A minibinder against a NUDIX hydrolase, one step at a time

A phenylalanine on one of the target's strands faces the binder, with a leucine and several charged side chains nearby. The target is a NUDIX hydrolase from a Gemmatimonadota bacterium, possibly one domain of it.

Target sequence: MSRRRNLSGTADARDGRNPRPSPRVERSAGGVVVRPLGGSWHALLIRDPYGKWSLPKGHIEGGESLREAALREVEEETGIRPEVVGPKIDTVDWTFRKDDETVHKFCTFFLMRSRNGEPVPQTEEGITACTWLPMPDAASRVAYADTRNVVLRAGDKIAEAGW

Starting binder, 73 residues: MPELPPLTPEQREAAIESAEAHLRQLRREGLLTPDEERRILAFIAALKAGDESVRRPSPGETLQRYMSGQYDR

Predicted structure:
Amino acid sequence: MSRRRNLSGTADARDGRNPRPSPRVERSAGGVVVRPLGGSWHALLIRDPYGKWSLPKGHIEGGESLREAALREVEEETGIRPEVVGPKIDTVDWTFRKDDETVHKFCTFFLMRSRNGEPVPQTEEGITACTWLPMPDAASRVAYADTRNVVLRAGDKIAEAGW
Amino acid sequence: MPELPPLTPEQREAAIESAEAHLRQLRREGLLTPDEERRILAFIAALKAGDESVRRPSPGETLQRYMSGQYDR
């Protein structure tokens, strides 16, 4: 760590200027947090400030690994402190509009396990509800197809691992 | 409403740089699979060639996400 290379990208072109209101490209991490309930695995969903059910996730902060960011974001949004126990599920990406600009986002999801603790929606983070649902029901409840695919792949990885 | 507008040259270069940075982070952390590498490199190549079709979700899904702000978390 004594030598640092500045090969990460265009952020250096902005040294000495006011921060941009939002990045044109974003990197996030999150998790499918699962818990064994009533004889089956349940996934933790959050309800975002727009009323949509999804997975806990958020932006990577400087110096974090993807795993560290995912764990931090789960705790920040739900109060749950899980462990990463499975392989990385997937990195998904998509493009969207934010204020008159196009943004591309990459988001990496990890499989995580929680055995105790009540999730509390962290309203300061914009989370309005948390719920546990059996894996198939969680996949059906999430609002977006790419999030649904992540939940389905988490279920496949659980079955593959013999849980 | 119409499809997302084409990226400006500056937006396209920023998207390429972000995808390359993400590829490097996945590799550095030992998380990069051959399939993910192929996908991300193909996305980068398509952006360099001016083909943005590989990044568009369905129009209905894009509008819903823009209105919901899910991408901002």
């Amino acid at each position: 760590m004594s030598r640092r290379r500045n090969l990460s990208g265009t952020a250096d072109a902005r040294d000495g200027r006011n921060p941009r209101p939002s990045p044109r490209v974003e990197r996030s991490a999150g998790g499918v947090v699962v818990r064994p309930l009533g004889g089956s695995w349940h996934a933790l969903l959050i309800r975002d400030p727009y009323g949509k059910w999804s997975l806990p996730k958020g932006h990577i902060e400087g110096g974090e690994s993807l795993r560290e960011a995912a764990l931090r974001e789960v705790e920040e949004e739900t109060g749950i402190r899980p462990e990463v126990v499975g392989p990385k599920i997937d990195t998904v990406d998509w493009t969207f509009r934010k204020d008159d600009e196009t943004v591309h986002k990459f988001c990496t999801f990890f499989l995580m396990r929680s055995r105790n603790g009540e999730p509390v929606p962290q309203t300061e983070e914009g989370i309005t509800a948390c719920t546990w649902l059996p894996m198939p029901d969680a996949a059906s409840r999430v609002a977006y197809a790419d999030t649904r695919n992540v939940v389905l792949r988490a279920g496949d990885k659980i079955a593959e691992a013999g849980w | 409403m119409p499809e997302l507008p084409p990226l400006t040259p500056e937006q396209r270069e920023a998207a390429i740089e972000s995808a390359e940075a993400h590829l490097r982070q996945l590799r550095r952390e030992g998380l990069l699979t051959p399939d993910e590498e192929r996908r991300i490199l193909a996305f980068i190549a398509a952006l360099k060639a001016g083909d943005e079709s590989v990044r568009r979700p369905s129009p209905g899904e894009t509008l819903q996400r823009y209105m919901s702000g899910q991408y901002d978390r």

Every structure and every effect on binding described here comes from computation, not from experiment. That phenylalanine is target F106, initially touched by A19 and H22 of the binder's first helix. Substitutions are always in the binder, and each step is compared with the reference, the best design so far.

Step 1. With Q to N at position 11, E to P at 17 and F to N at 43, does the binder retain less affinity? Prediction: yes, it retains less. Q11 rests on target R24 and F43 on target H104, while E17 has no steady partner. The variant cannot be placed reliably. Losing an aromatic ring and putting proline in a helix are both plausible causes.

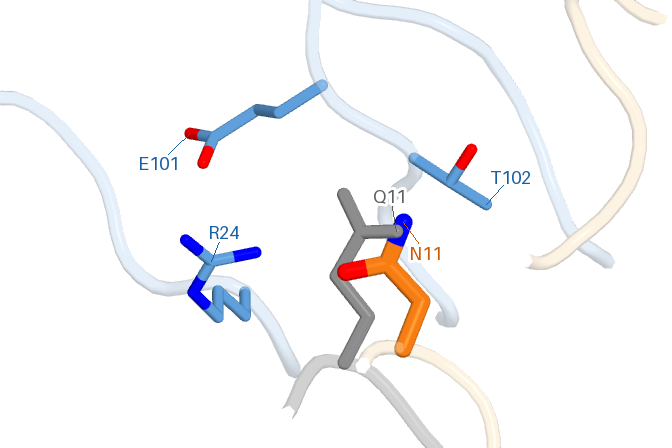
Q to N at 11, overlaid on the earlier pose near target R24, with the old side chain gray, the new orange and target residues blue. The close-ups each come from a single predicted structure, whose polar contacts are dashed; a bond that most other predictions lack is treated as absent in the text.

Step 2. Do L to H at position 26 and Q to M at 70 tighten the hold? Prediction: seemingly not; the grip loosens. L26 lies against target K88, and Q70 against target Y144. One contact turns polar and the other greasy, and no clear pose remains to separate their effects.

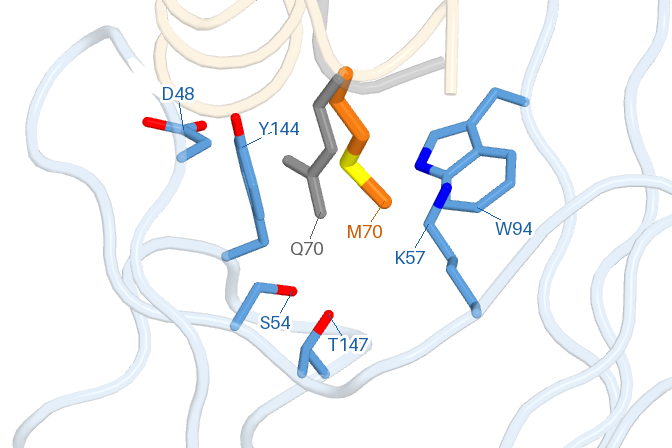
Q to M at 70, near target W94 and Y144.

Step 3. How do P to V at position 57, Y to S at 66 and G to I at 69 affect binding? Prediction: negatively, most likely. Binder Y66 leans on target R97, while the other two only graze the target. The variant's placement is uncertain, perhaps because serine cannot cover arginine as a ring does.

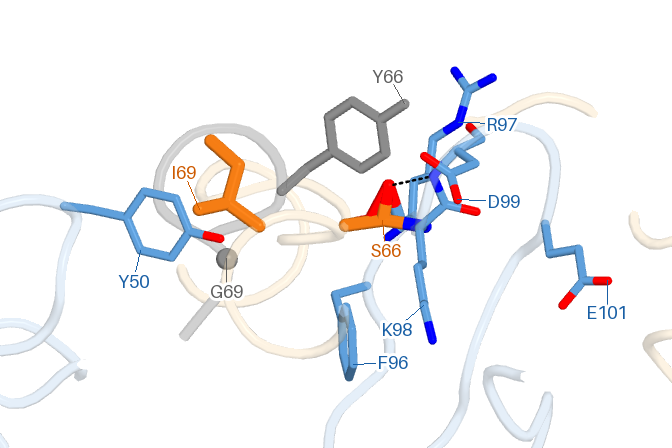
Y to S at 66 and G to I at 69, near target Y50 and R97.

Step 4. Is binding tighter or looser with S to N at position 18, R to I at 55 and R to K at 65? Prediction: looser. S18 sits against target V25, and R55 brushes target T95. Binder R65 touches target Y144 and pairs with target D146. Lysine keeps the charge but lacks arginine's flat tip; without a dependable pose, the cause stays open.

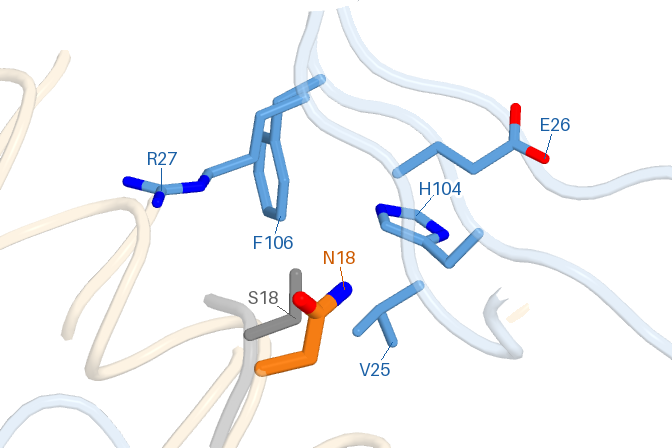
S to N at 18, overlaid on the earlier pose near target V25 and R27.

Step 5. Do A to I at position 15, R to E at 39 and R to Q at 55 raise binding? Prediction: they don't; they lower it. A15 and R55 make only glancing contacts, but R39 forms a salt bridge with target D90. Glutamate would repel that partner, which may be why no convincing pose emerges.

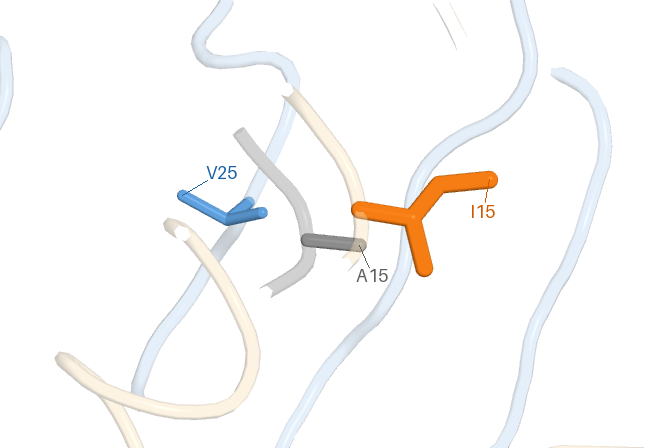
A to I at 15, overlaid on the earlier pose near target V25.

Step 6. How does a variant with Q to S at position 25, E to W at 36 and R to K at 65 compare in affinity? Prediction: it falls short of the reference. Q25 hydrogen-bonds to target R27 and the backbone of target E64, and E36 pairs with target K88. Serine probably lacks the reach, and tryptophan lacks the charge. The new arrangement is unresolved.

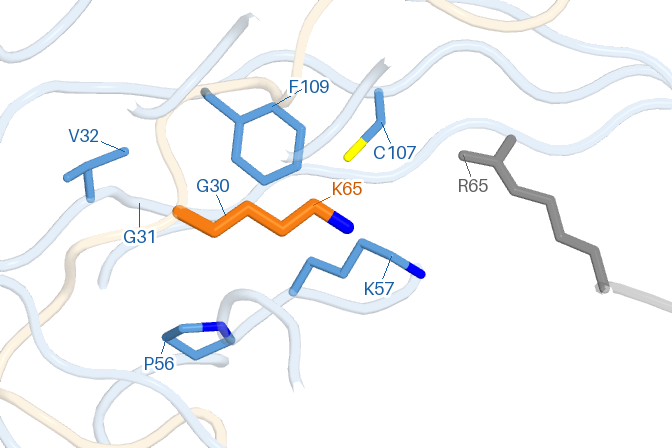
R to K at 65, overlaid on the earlier pose near target P56 and K57.

Step 7. Is less affinity retained with L to Y at position 4, L to S at 26 and L to T at 31? Prediction: yes, less. L4 is peripheral, but L26 and L31 together cover target L66, K88 and F110. Small polar replacements probably leave this patch underfilled, though the model offers no trustworthy pose.

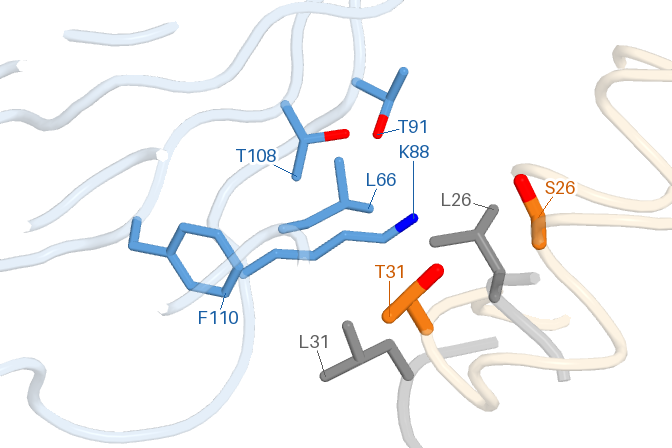
L to S at 26 and L to T at 31, near target L66, K88 and F110.

Step 8. Does Q to L at position 70 give a firmer hold? Prediction: seemingly not; it weakens. This lone substitution replaces the amide beside target Y144 and leaves the pose in doubt. Methionine here also belongs to a weaker variant, suggesting that this loop position prefers a polar tip.

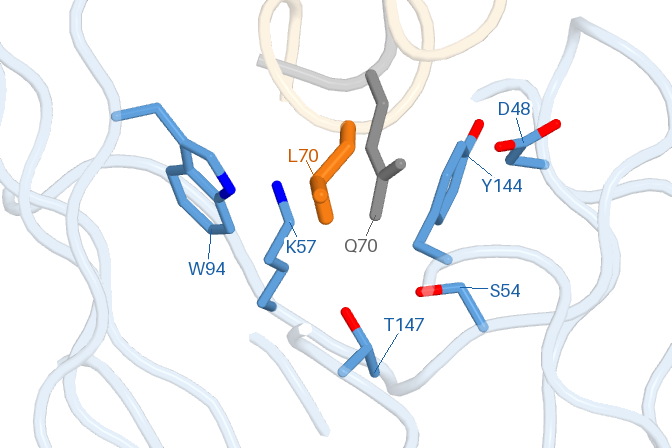
Q to L at 70, near target W94 and Y144.

Step 9. What is the impact of L to K at position 7? Prediction: positive, most likely. Neither loop residue touches the target steadily, so direct contacts do not explain the gain. The pose shifts, binder F43 reaches target F106, and binder D72 is no longer close to the like-charged target E26. This variant becomes the reference.

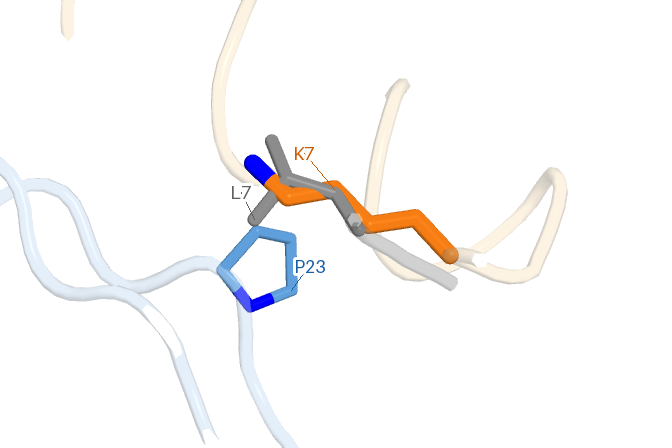
L to K at 7, near target P23, with the old binder overlaid on the new pose.

Step 10. Does S to V at position 18 tighten or loosen binding? Prediction: it loosens it greatly. In the current reference, S18 hydrogen-bonds to the backbone of target V25. Valine has no hydroxyl, and the variant finds no assured placement. The earlier asparagine variant is weaker too, so both small size and hydrogen bonding may matter.

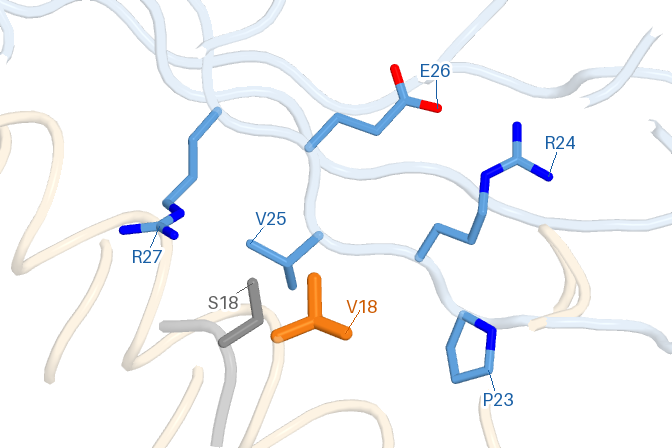
S to V at 18, overlaid on the earlier pose near target V25 and R27.

Step 11. Do H to F at position 22 and T to S at 62 raise binding? Prediction: they do, by a large margin. The pose shifts, and F22 keeps histidine's contacts with target R27 and F106 while adding target I60 and T91. Position 62 skims target T95 either way. A nonpolar ring filling this site is the likelier cause, although neither substitution is tested alone. Both are carried forward.

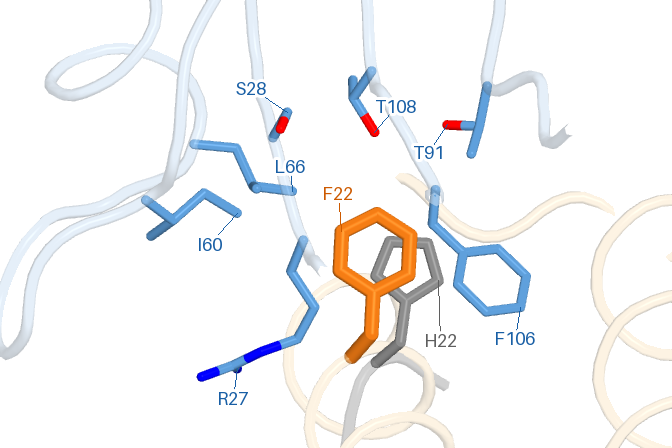
H to F at 22, among target R27, I60, T91 and F106.

Step 12. How does affinity compare after E to R at position 29, R to H at 39 and D to E at 72? Prediction: it falls far short of the reference. E29 hydrogen-bonds to the backbone of target L66, R39 now pairs with target D93, and D72 with target K98 and K105. Reversing one charge and largely removing another may be too disruptive; no firm pose survives.

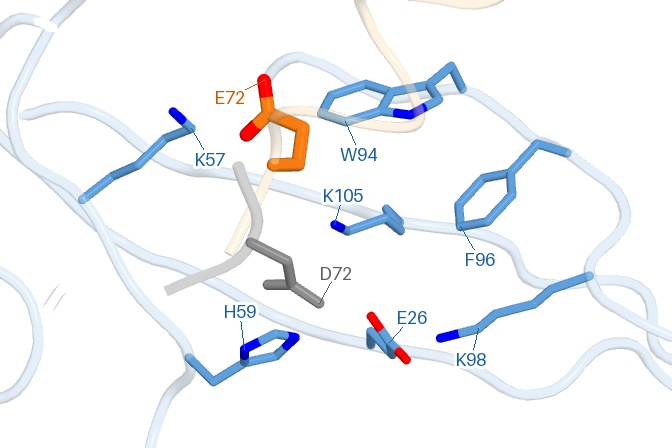
D to E at 72, near target K98 and K105.

Step 13. Does the binder retain less affinity with K to E at position 7, D to A at 35 and R to G at 73? Prediction: no, it holds more. K7 only grazes target R20, whereas E7 lies on target P21 and hydrogen-bonds to target S22. A35 and G73 have no steady partners. Binder S18 also gains a hydrogen bond to target R27. An acid plausibly suits the arginine-rich target loop, but the credit cannot be divided. All three enter the reference.

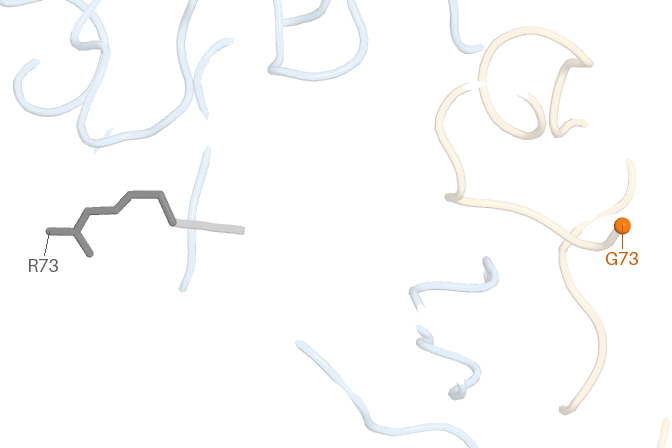
R to G at 73, with the old binder overlaid on the new pose and no target residue close enough to draw.

Step 14. Is the hold tighter with E to D at position 3, Q to M at 25 and E to W at 36? Prediction: seemingly not; it is much looser. E3 is marginal, but Q25 and E36 hydrogen-bond to the backbone of target E64 and T91, respectively. Their bulky, largely nonpolar replacements probably cannot do the same, and the pose becomes unreliable.

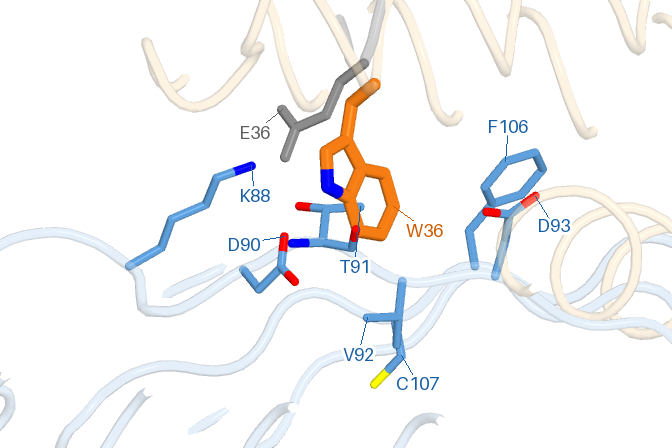
E to W at 36, overlaid on the earlier pose near target K88, D90 and T91.

Step 15. What impact do E to D at position 29, E to Y at 52 and P to A at 57 have? Prediction: negligible, most likely. In a shifted pose, D29 keeps the hydrogen bond to the backbone of target L66. Binder Y52 trades target R20 for target P23 and T95, and A57 loses proline's light contacts. Gains and losses appear to balance, and the reference stays.

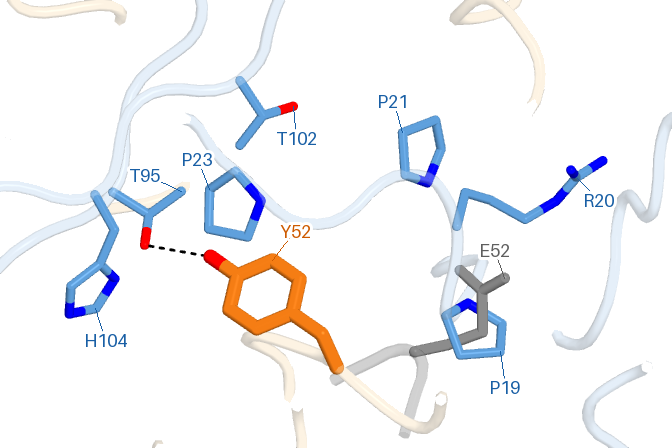
E to Y at 52, near target R20, P23 and T95.

Step 16. Is binding tighter or looser with A to W at position 21, E to H at 36 and A to R at 49? Prediction: far looser. A21 just reaches target R27, and A49 has no steady contact. Tryptophan may crowd the interface, and histidine cannot replace the acid paired with target K88. No credible pose is available to check either idea.

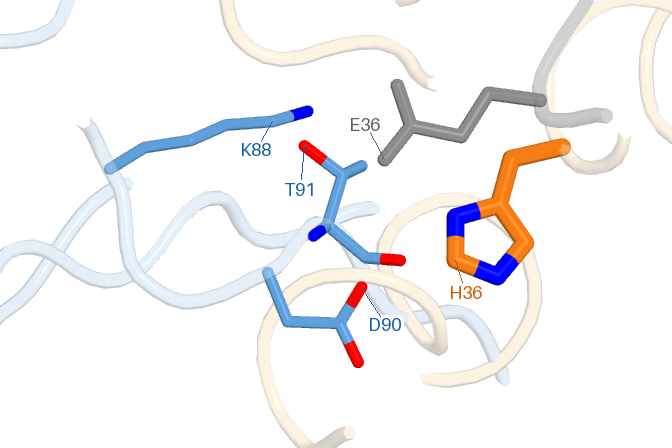
E to H at 36, overlaid on the earlier pose near target K88 and D90.

Step 17. Do R to F at position 12, E to D at 36 and Q to L at 64 raise binding? Prediction: they don't; they lower it sharply. The binder adopts a different pose. F12 loses arginine's light touch on target S22, D36 has no steady partner, and L64 lies on target D93 and F106, where Q64 only brushed target K52. Aspartate may be too short to pair with target K88.

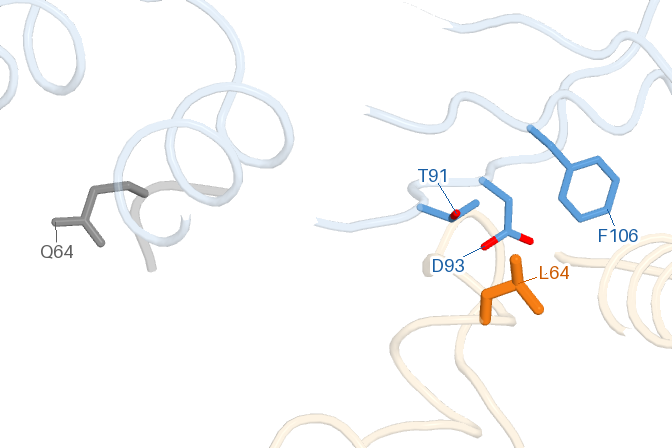
Q to L at 64, near target D93 and F106, with the old binder overlaid on the new pose.

The best design is the one from step 13, carrying E7, F22, A35, S62 and G73. It is predicted to bind far better than the start, with a confidently modelled interface.

Final binder: MPELPPETPEQREAAIESAEAFLRQLRREGLLTPAEERRILAFIAALKAGDESVRRPSPGESLQRYMSGQYDG

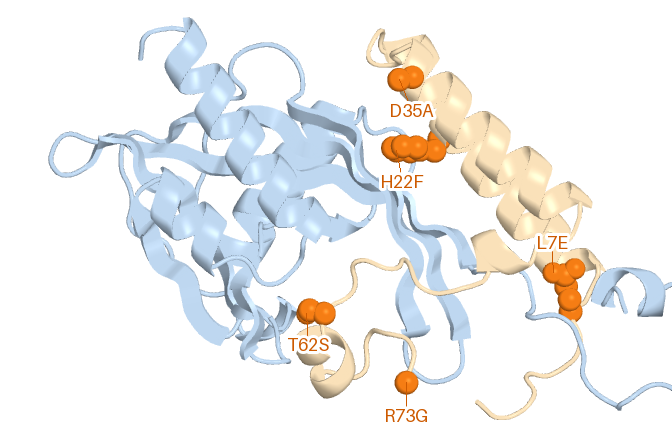
The final complex, with the target pale blue, the binder pale orange and side chains that differ from the start as orange spheres.

The predictions favor a nonpolar core: binder F22 among target R27, I60, T91 and F106, binder I40 and F43 against target F106, and binder L26 and L31 over target L66. Around it they favor a small hydroxyl at 18 for target V25 and R27, glutamine at 25 for the target E64 backbone, and an acid at 29. They also favor glutamate at 7 for target S22, glutamate at 36 for target K88, and arginine at 39 for target D93.

The clearest substitutions to avoid are valine at 18 and leucine at 70, each predicted to weaken binding alone. Shrinking the leucines, reversing interface charges and replacing E36 also look unfavorable, though that evidence comes only from combined substitutions.